Biochemist: The target is transcription factor E from Methanococcus maripaludis: MLENPLIQQVLFEIMDEDVVGFDVLSVLINTNEVTDDEISRQLDVKLNNIRRILYKLYEARLVDYNREKDEETNWYTYTWKPSLEKVPALVAKKMKNVLKDLKEQLELEETNMFFFCSDCEIKFTFEDAMDSGFRCPQCGGMMYEYDNKKDISILKEQINYLEDEFNKNPLFSAY

The starting antibody Fv, numbered sequentially along each chain, is: VH: EVQLVQSGAEVKKPGESLKISCKGSGYTFTDFFMHWVRQAPGQRLEWMGSIYAGDGDTAYNQKFKDRFVFSLDTSVSTAYLQISSLKAEDTAVYYCARFVDMYLDYWGQGTTVTVSS VL: DIQMTQSPSSVSASVGDRVTITCSASQGIKDDLNWYQQKPGKAPKLLIYHADTLQSGVPSRFSGSGSGTDFTLTISSLQPEDFATYYCQYDNPSRSTFGGGTKLEIK

Predicted structure:
């Protein structure tokens, strides 16, 4: 289910935003078992880059391999295959943590007053603004009360989006 | 036979730099990753990172990402470890080792680095 | 990151004893666990790779076993030259981890 946006986001982060990683996973899904050299040829990507991506995916439990020794060369041949059965649990855990953080930030935004330095574009809580005498600690300019209704609206939209995506996909139903 | 021969011991002062060499022979140097491993006196082995001899691509242990640089001269089948802004805590033996199939089969003899005032 | 927990940190034994050293990985690593021997002032020497494969030239009294997360190194009958420090290791080009080592001393 590489088309799911939450799965795509988590996999993209695991691969350090390397888009080639999605191409590697796609080759693995389509071929089920393939050598690193063949992935390199199919994608026209240097073998070392393919190996680094495969090792990152292996440490994340997204791929697995078998090895076989070539008796003539004493060199090992690795074949790689996808191992995606744990992806829904991995994504569910990550999304629950993100939701927790967003809900905590929403509560902070709903239960506090904020002050803003328009010159530096920095927002401060009431306590921090009071500690600095309502002057920006960076530039010394006056700070004024900040209307955070937009910030609250954005957080609510983000929370609703994630909850909707999480709840509508049967891959996440047990989480 | 596969051999990894490292440069000799170094005695340095804090703030100086050094460059350790590791010359591989008896194999096709550019087909393999080279790992660098550090061992401070009385301490465990500590992986520093790797470099692929075929194209110079590197991976660093985050602990060593700042002042430690891996490089190559493939014309003489040699890997290098450069340490800048030396500190007393860099006092250690530094090893190179050849990576094969998820293990390190051949090790250099080690280069002892002593950093003291 | 994969962490390698090696035990015991030291062991005293006599020549002829059987010694077992263990290594645990924080997550499954299949059979990608290696064992090295290091004598004072010397580079480490590969003993066993892929959990149970004996490196060429290593005496048959050394053996390895395990897969997944739990691994052992066994020396069936200690010899005087076996007193050294032993390290387990998970290795790949992007990330490698050594265990804390086990010092094997003469009793």
């Amino acid at each position: 289910m590489l088309e799911n946006p939450l799965i795509q986001q988590v996999l993209f982060e695991i691969m350090d935003e390397d888009v080639v990683g999605f191409d590697v996973l796609s080759v693995l899904i389509n071929t089920n078992e393939v050598t690193d050299d063949e992935i390199s040829r199919q994608l026209d990507v240097k073998l070392n880059n393919i190996r680094r991506i495969l090792y990152k995916l292996y440490e994340a439990r997204l791929v697995d391999y078998n090895r076989e020794k070539d008796e003539e060369t004493n060199w090992y041949t690795y074949t790689w295959k996808p191992s995606l059965e744990k992806v829904p649990a991995l994504v569910a855990k990550k999304m629950k943590n993100v939701l927790k953080d967003l809900k905590e930030q929403l509560e902070l935004e709903e239960t506090n007053m904020f002050f803003f330095c328009s010159d530096c574009e920095i927002k401060f809580t009431f306590e921090d603004a009071m500690d600095s005498g309502f002057r920006c600690p960076q530039c010394g300019g006056m700070m004024y009360e900040y209307d955070n209704k937009k910030d609250i609206s954005i957080l609510k939209e983000q929370i609703n989006y994630l909850e909707d995506e999480f709840n509508k996909n049967p891959l996440f139903s047990a989480y | 036979e596969v051999q990894l021969v490292q440069s000799g011991a170094e005695v340095k002062k804090p703030g100086e730099s050094l460059k350790i060499s590791c010359k591989g022979s008896g194999y096709t140097f550019t087909d393999f990753f080279m790992h660098w491993v550090r061992q401070a006196p009385g301490q465990r082995l500590e992986w520093m990172g790797s470099i692929y001899a075929g194209d110079g691509d590197t991976a660093y242990n985050q602990k060593f990402k700042d002042r430690f640089v891996f490089s190559l001269d493939t014309s003489v089948s040699t890997a290098y470890l450069q340490i800048s802004s030396l500190k007393a805590e860099d006092t250690a033996v530094y090893y190179c080792a050849r990576f094969v199939d998820m293990y390190l089969d051949y090790w250099g003899q080690g280069t002892t680095v002593t950093v003291s005032s | 990151d994969i962490q390698m927990t090696q035990s015991p940190s030291s062991v005293s034994a006599s020549v002829g004893d059987r010694v077992t050293i263990t290594c645990s990985a924080s997550q499954g690593i299949k059979d990608d666990l290696n064992w090295y021997q290091q004598k004072p002032g010397k580079a480490p020497k590969l003993l066993i790779y892929h959990a149970d494969t004996l490196q060429s030239g290593v005496p048959s009294r050394f053996s390895g076993s395990g897969s997944g997360t739990d691994f052992t190194l066994t020396i069936s009958s200690l010899q005087p030259e076996d007193f050294a420090t032993y390290y387990c290791q998970y290795d790949n080009p992007s990330r490698s981890t050594f265990g804390g080592g086990t010092k094997l001393e003469i009793k």

Structural biologist: All the structures and effects here come from computation, and none from experiment.

Biochemist: The first candidate changes L:His50 to Tyr in CDR-L2. The histidine hydrogen-bonds to the target's Arg67 and lies against both Arg67 and Tyr76. What happens?

Structural biologist: Computed binding is about the same, so the starting design remains the running best. Tyrosine loses the hydrogen bond but keeps the packing, suggesting that either ring suits these strand residues.

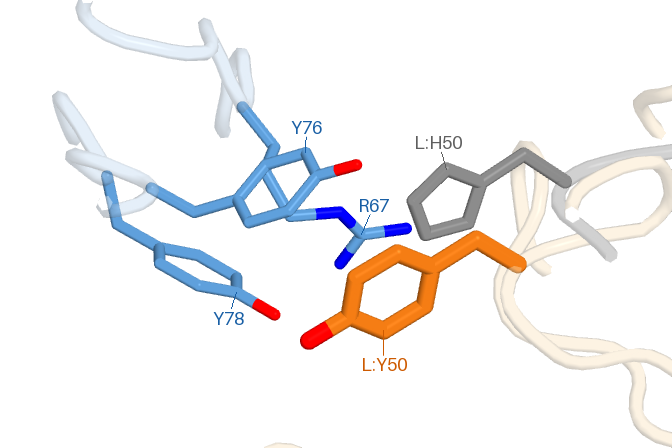
L:His50 to Tyr near Arg67, Tyr76 and Tyr78, with the old side chain gray, the new one orange and the target's residues blue. Here and below, any dashes link polar atoms that lie close in one sampled model; the text goes by what most predictions agree on, which may be fewer bonds.

Biochemist: What about L:Ser94 to Thr in CDR-L3, where serine only grazes the target's Arg52?

Structural biologist: The predicted effect is neutral, and serine stays. Threonine rests against Arg52, but one extra methyl group apparently adds little.

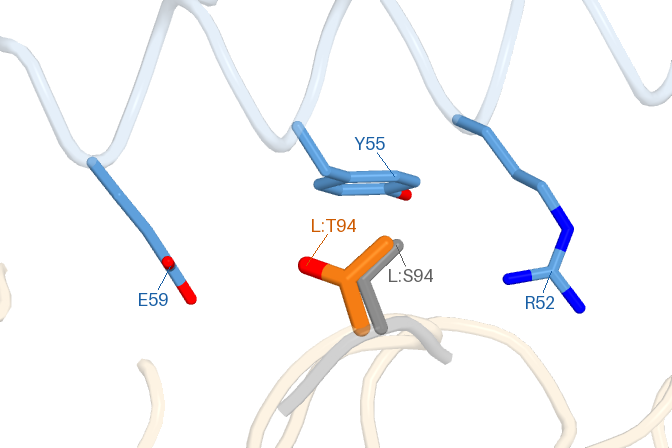
L:Ser94 to Thr, with target residues Arg52, Tyr55 and Glu59.

Biochemist: Next come H:Asp55 to Phe and H:Thr58 to Val in CDR-H2, plus L:Arg95 to Lys in CDR-L3. The old residues respectively brush Lys46, brush Arg52 and form a salt bridge with Glu59.

Structural biologist: Computed binding goes up, making this the running best. H:Phe55 packs against Asn49 and Arg52 on a target helix, H:Val58 has no lasting contact, and L:Lys95 touches Glu59 without the bridge. H:Asp31 also gains a salt bridge to Lys46. An aromatic ring beside arginine is plausibly favorable, but the three mutations share the credit.

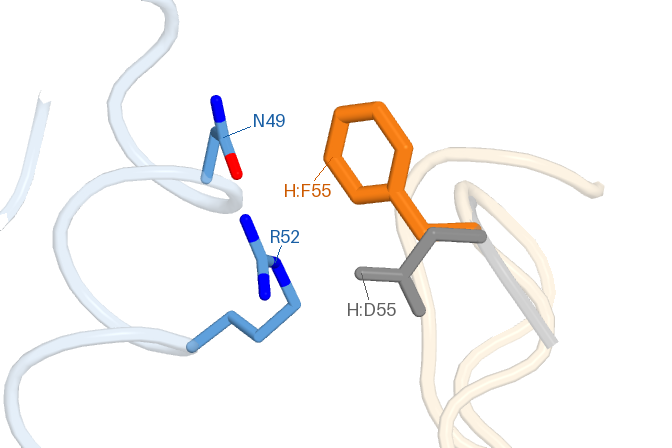
H:Asp55 to Phe beside Asn49 and Arg52, with the old binder overlaid on the new pose.

Biochemist: Now H:Phe33 to Val in CDR-H1, with L:Tyr49 to Met in the framework? The phenylalanine leans on Arg52, while the tyrosine hardly reaches Tyr76.

Structural biologist: That pair comes out behind in the prediction and is dropped. Neither replacement keeps a steady contact, and H:Asp31 loses its bonds to Lys46 and Asn48. Removing either ring could be responsible.

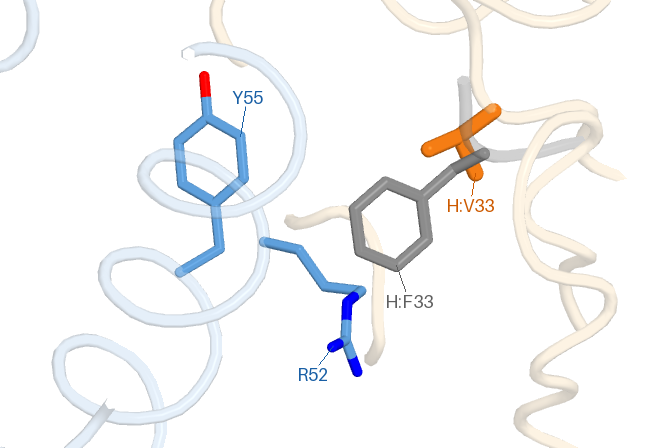
H:Phe33 to Val, with target residues Arg52 and Tyr55.

Biochemist: Take H:Asp31 to Leu, H:Phe55 to Asp and L:His50 to Glu. In CDR-H1, H:Asp31 pairs with Lys46 and hydrogen-bonds to Asn48 through its backbone. H:Phe55 covers Asn49 and Arg52, and L:His50 contacts Arg67, Tyr76 and Tyr78.

Structural biologist: The set is predicted to destabilize the complex severely and is discarded. No reliable binding pose emerges. A salt bridge and two rings go at once, so the blame cannot be divided.

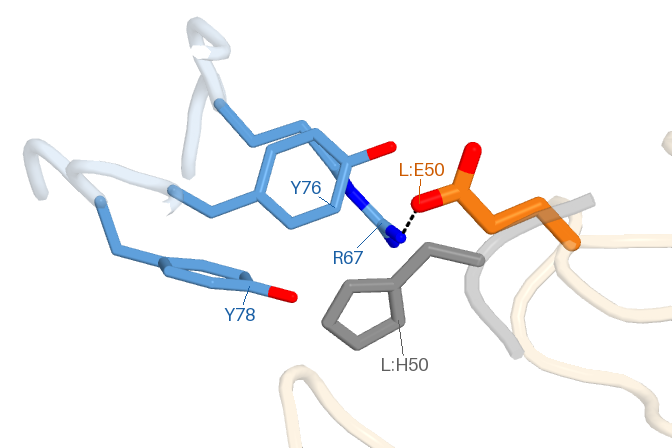
L:His50 to Glu, with target residues Arg67, Tyr76 and Tyr78.

Biochemist: Suppose H:Asp31 to Leu comes instead with L:Asp31 to Asn in CDR-L1 and L:Thr53 to Trp in CDR-L2. The aspartates pair with Lys46 and Arg67 respectively, and the threonine hydrogen-bonds to Tyr76.

Structural biologist: Computed binding goes down sharply, and none is kept. The binder's placement becomes uncertain. Lost charge pairs or crowding by tryptophan might explain it, but no mutation is isolated.

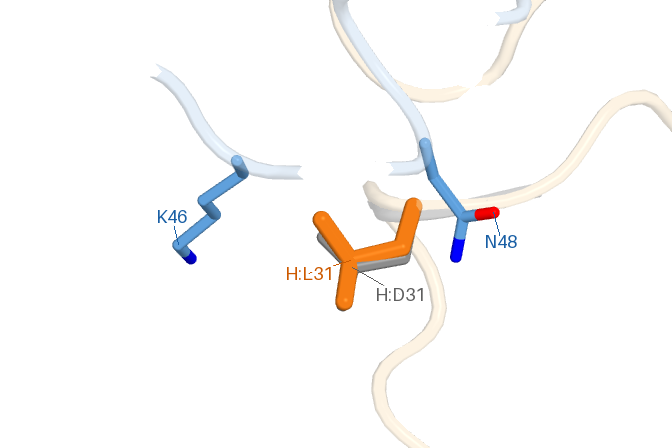
H:Asp31 to Leu beside Lys46 and Asn48, overlaid on the earlier design's pose.

Biochemist: And L:Tyr49 to Val alone, given that tyrosine's marginal contact with Tyr76?

Structural biologist: It is expected to hurt, so tyrosine stays. Valine makes no steady contact, and so small a loss hardly explains the result. Perhaps the framework ring supports neighboring loops, which would also fit the methionine candidate.

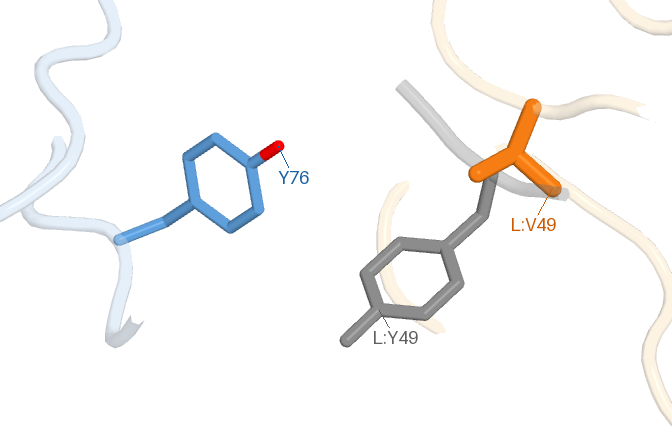
L:Tyr49 to Val, with target residue Tyr76.

Biochemist: What does H:Phe33 to Tyr do to the ring lying against Arg52?

Structural biologist: The prediction is essentially level, and phenylalanine remains. Tyrosine packs there too, so the added hydroxyl seems tolerated without being useful.

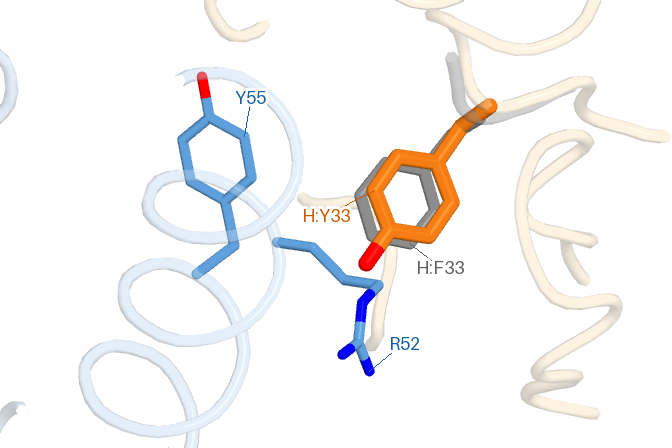
H:Phe33 to Tyr, with target residues Arg52 and Tyr55.

Biochemist: How about L:His50 to Asp? Histidine currently sits against Arg67 and Tyr76 and hydrogen-bonds to Tyr78.

Structural biologist: The predicted effect is strongly negative, so histidine stays. No convincing pose is found. An acid might seem a natural partner for Arg67, but the neutral tyrosine result and the glutamate candidate both fit a preference for a ring here.

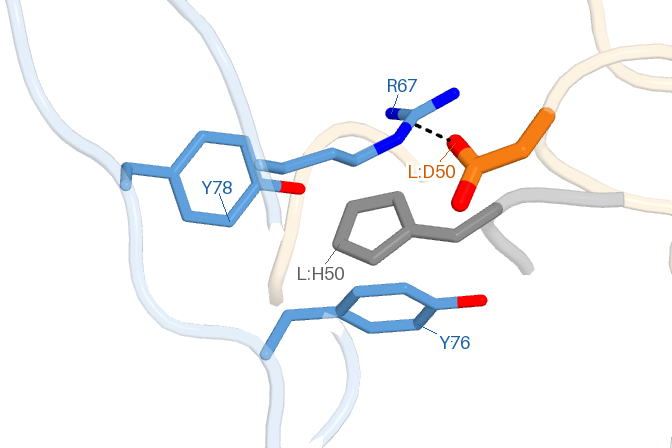
L:His50 to Asp, with target residues Arg67, Tyr76 and Tyr78.

Biochemist: Consider H:Asp57 to Gly in CDR-H2. The aspartate bridges to Arg52 and Lys56 but sits near the target's similarly charged Asp16.

Structural biologist: It comes out behind in the prediction and is set aside. The pose is too uncertain to read contacts from. Glycine presumably relieves the repulsion but offers this charged patch nothing to pair with, and may loosen the loop.

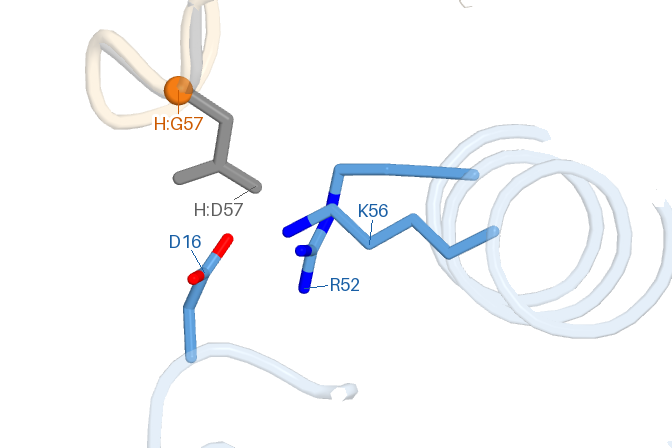
H:Asp57 to Gly near Asp16, Arg52 and Lys56, overlaid on the earlier design's pose.

Biochemist: Then L:Asp31 to Trp, replacing a salt bridge partner of Arg67?

Structural biologist: This is predicted to stabilize the complex and becomes the running best. Tryptophan lies against Tyr65 and Arg67 on a target strand. Nearby, L:Asp32 gives up its own Arg67 bridge and gains a hydrogen bond and packing with Tyr58. A broad ring against these flat side chains probably outweighs the lost charge pairs.

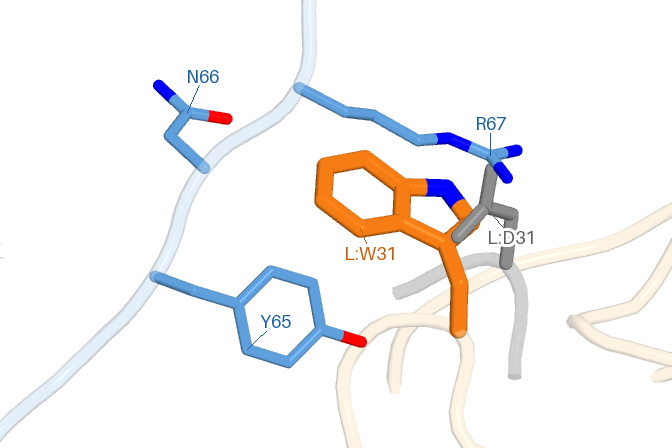
L:Asp31 to Trp, with target residues Tyr65, Asn66 and Arg67.

Biochemist: What about H:Asp31 to Glu, where aspartate pairs with Lys46 and touches Asn48?

Structural biologist: Computed binding barely moves, so aspartate is retained. Glutamate keeps the salt bridge and hydrogen-bonds to Asn48 through its backbone. Either acid appears able to reach the flexible lysine.

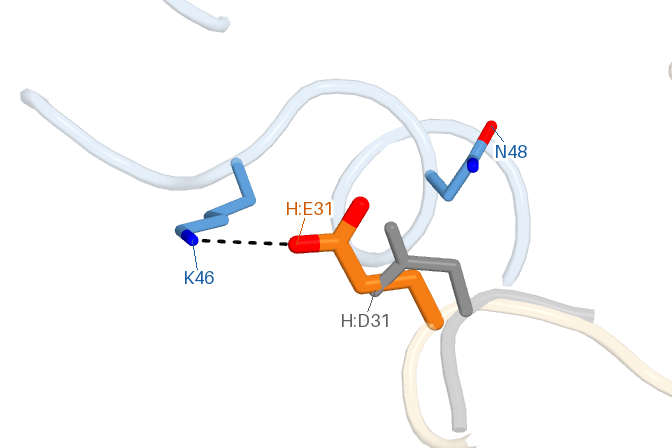
H:Asp31 to Glu, with target residues Lys46 and Asn48.

Biochemist: And L:Pro93 to Asp in CDR-L3? Proline rests on Tyr55.

Structural biologist: The prediction shows no real difference, and the running best stands. Aspartate only skims Tyr55, while H:Asp101 gains a salt bridge to Arg51. The proline contact looks dispensable.

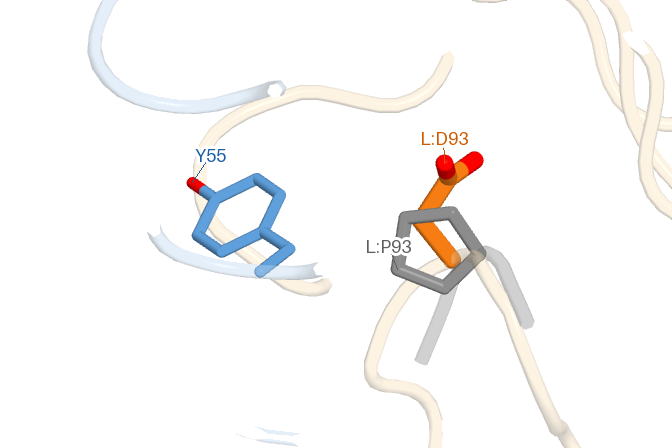
L:Pro93 to Asp, with target residue Tyr55.

Biochemist: Another candidate combines L:Asp32 to Tyr, L:Tyr90 to Glu and L:Pro93 to Tyr. L:Asp32 hydrogen-bonds to and packs against Tyr58 and Tyr65, L:Tyr90 hydrogen-bonds to Glu59, and L:Pro93 touches Tyr55.

Structural biologist: It falls far behind in the prediction and is not carried forward. There is no dependable pose. Two larger rings could crowd the interface, and the new glutamate could repel Glu59, but these effects cannot be separated.

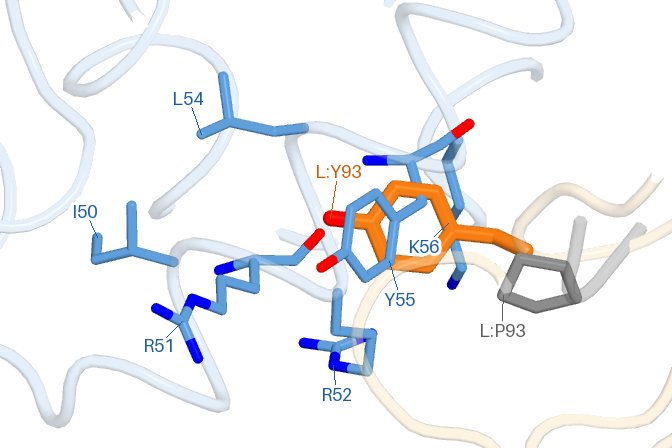
L:Pro93 to Tyr near Arg52, Tyr55 and Lys56, overlaid on the earlier design's pose.

Biochemist: What of H:Asp57 to Pro, L:Asp32 to Asn and L:Asp52 to Tyr? The first aspartate bridges to Arg52 and Lys56, and the second bonds to Tyr58 and Tyr65. The third, in CDR-L2, pairs with Arg67 and hydrogen-bonds to Tyr76.

Structural biologist: Together they are expected to hurt badly, so all three are dropped. The complex has no trustworthy arrangement. Removing three acids probably disrupts several polar contacts, and proline may distort its loop.

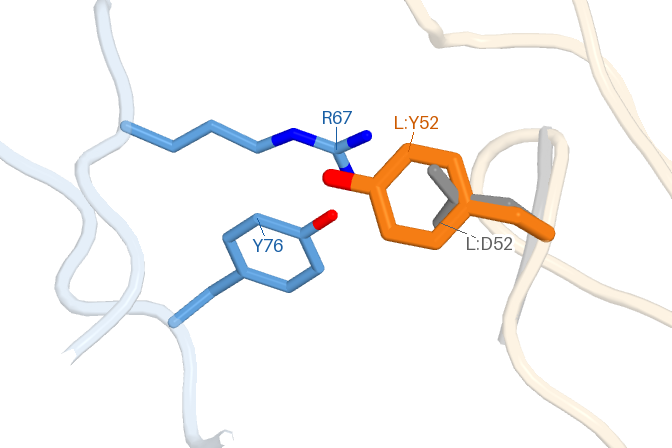
L:Asp52 to Tyr beside Arg67 and Tyr76, overlaid on the earlier design's pose.

Biochemist: Now H:Asp57 to Arg with L:Pro93 to Gly. Again, the aspartate pairs with Arg52 and Lys56 close to Asp16, and the proline touches Tyr55.

Structural biologist: The predicted effect is positive, giving a new running best. Arginine forms a salt bridge with Asp16 and hydrogen-bonds to its backbone, despite lying near Arg52. Glycine scarcely contacts Tyr55, while H:Met102 gains packing with Trp80. Unlike glycine at H:57, arginine supplies a new charge pair, which may help, though neither mutation appears alone.

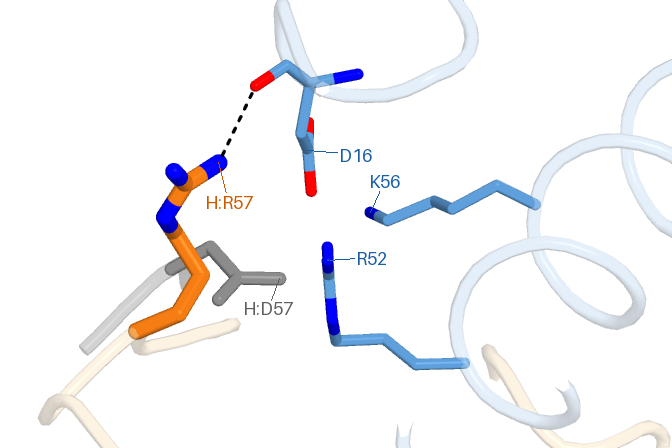
H:Asp57 to Arg, with target residues Asp16, Arg52 and Lys56.

Biochemist: And L:Lys30 to Tyr in CDR-L1? Lysine lies along Tyr58, Asp64 and Tyr65, pairing with Asp64 and hydrogen-bonding to the backbone of Tyr65.

Structural biologist: Computed binding goes down steeply, and lysine stays. No credible pose remains. Tyrosine probably cannot replace a slender, positive side chain that both packs and satisfies the polar groups on this strand.

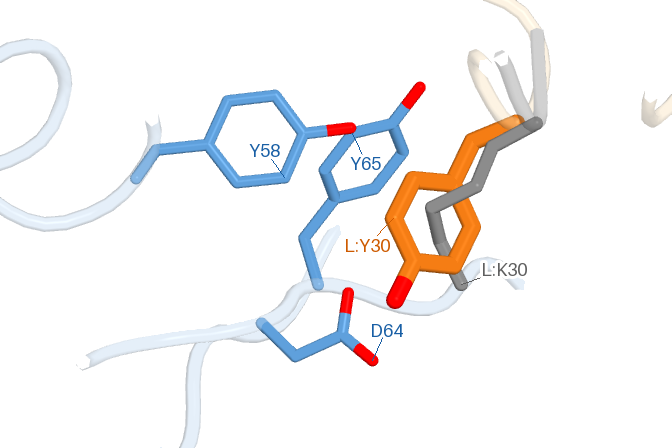
L:Lys30 to Tyr near Tyr58, Asp64 and Tyr65, overlaid on the earlier design's pose.

Biochemist: Which design is best overall?

Structural biologist: It carries H:Phe55, H:Arg57, H:Val58, L:Trp31, L:Gly93 and L:Lys95. It comes out far ahead of the start in the prediction, with moderate confidence in its interface. Its sequence is: VH: EVQLVQSGAEVKKPGESLKISCKGSGYTFTDFFMHWVRQAPGQRLEWMGSIYAGFGRVAYNQKFKDRFVFSLDTSVSTAYLQISSLKAEDTAVYYCARFVDMYLDYWGQGTTVTVSS VL: DIQMTQSPSSVSASVGDRVTITCSASQGIKWDLNWYQQKPGKAPKLLIYHADTLQSGVPSRFSGSGSGTDFTLTISSLQPEDFATYYCQYDNGSKSTFGGGTKLEIK

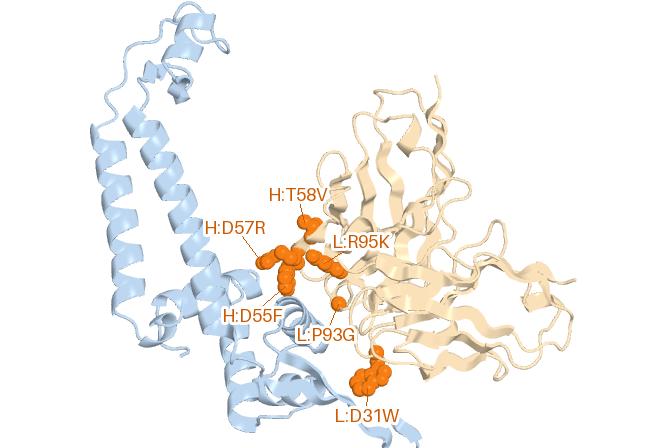
The whole final complex, with the target pale blue, the binder pale orange and side chains that differ from the start as orange spheres.

Biochemist: So what does this target want from a binder?

Structural biologist: The predictions favor rings against its arginines and tyrosines. On the strands, that means L:Trp31 over Tyr65 and Arg67, and histidine or tyrosine at L:50. On the helix, H:Phe33 and H:Phe55 meet Arg52, while H:Phe99 and H:Met102 cover Tyr55.

They also favor matched charges, most clearly L:Lys30 with Asp64. The final model adds an acid at H:31 for Lys46, H:Arg57 for Asp16, L:Asp52 for Arg67 and L:Lys95 for Glu59, with L:Asp32 hydrogen-bonding to Tyr58 and Tyr65. Individual evidence for these is weaker.

The predictions argue against an acid at L:50, tyrosine at L:30, glycine at H:57 and trimming the framework's L:Tyr49. Every candidate replacing L:Asp32 or putting leucine at H:31 also falls far behind in computed binding, though always alongside other mutations.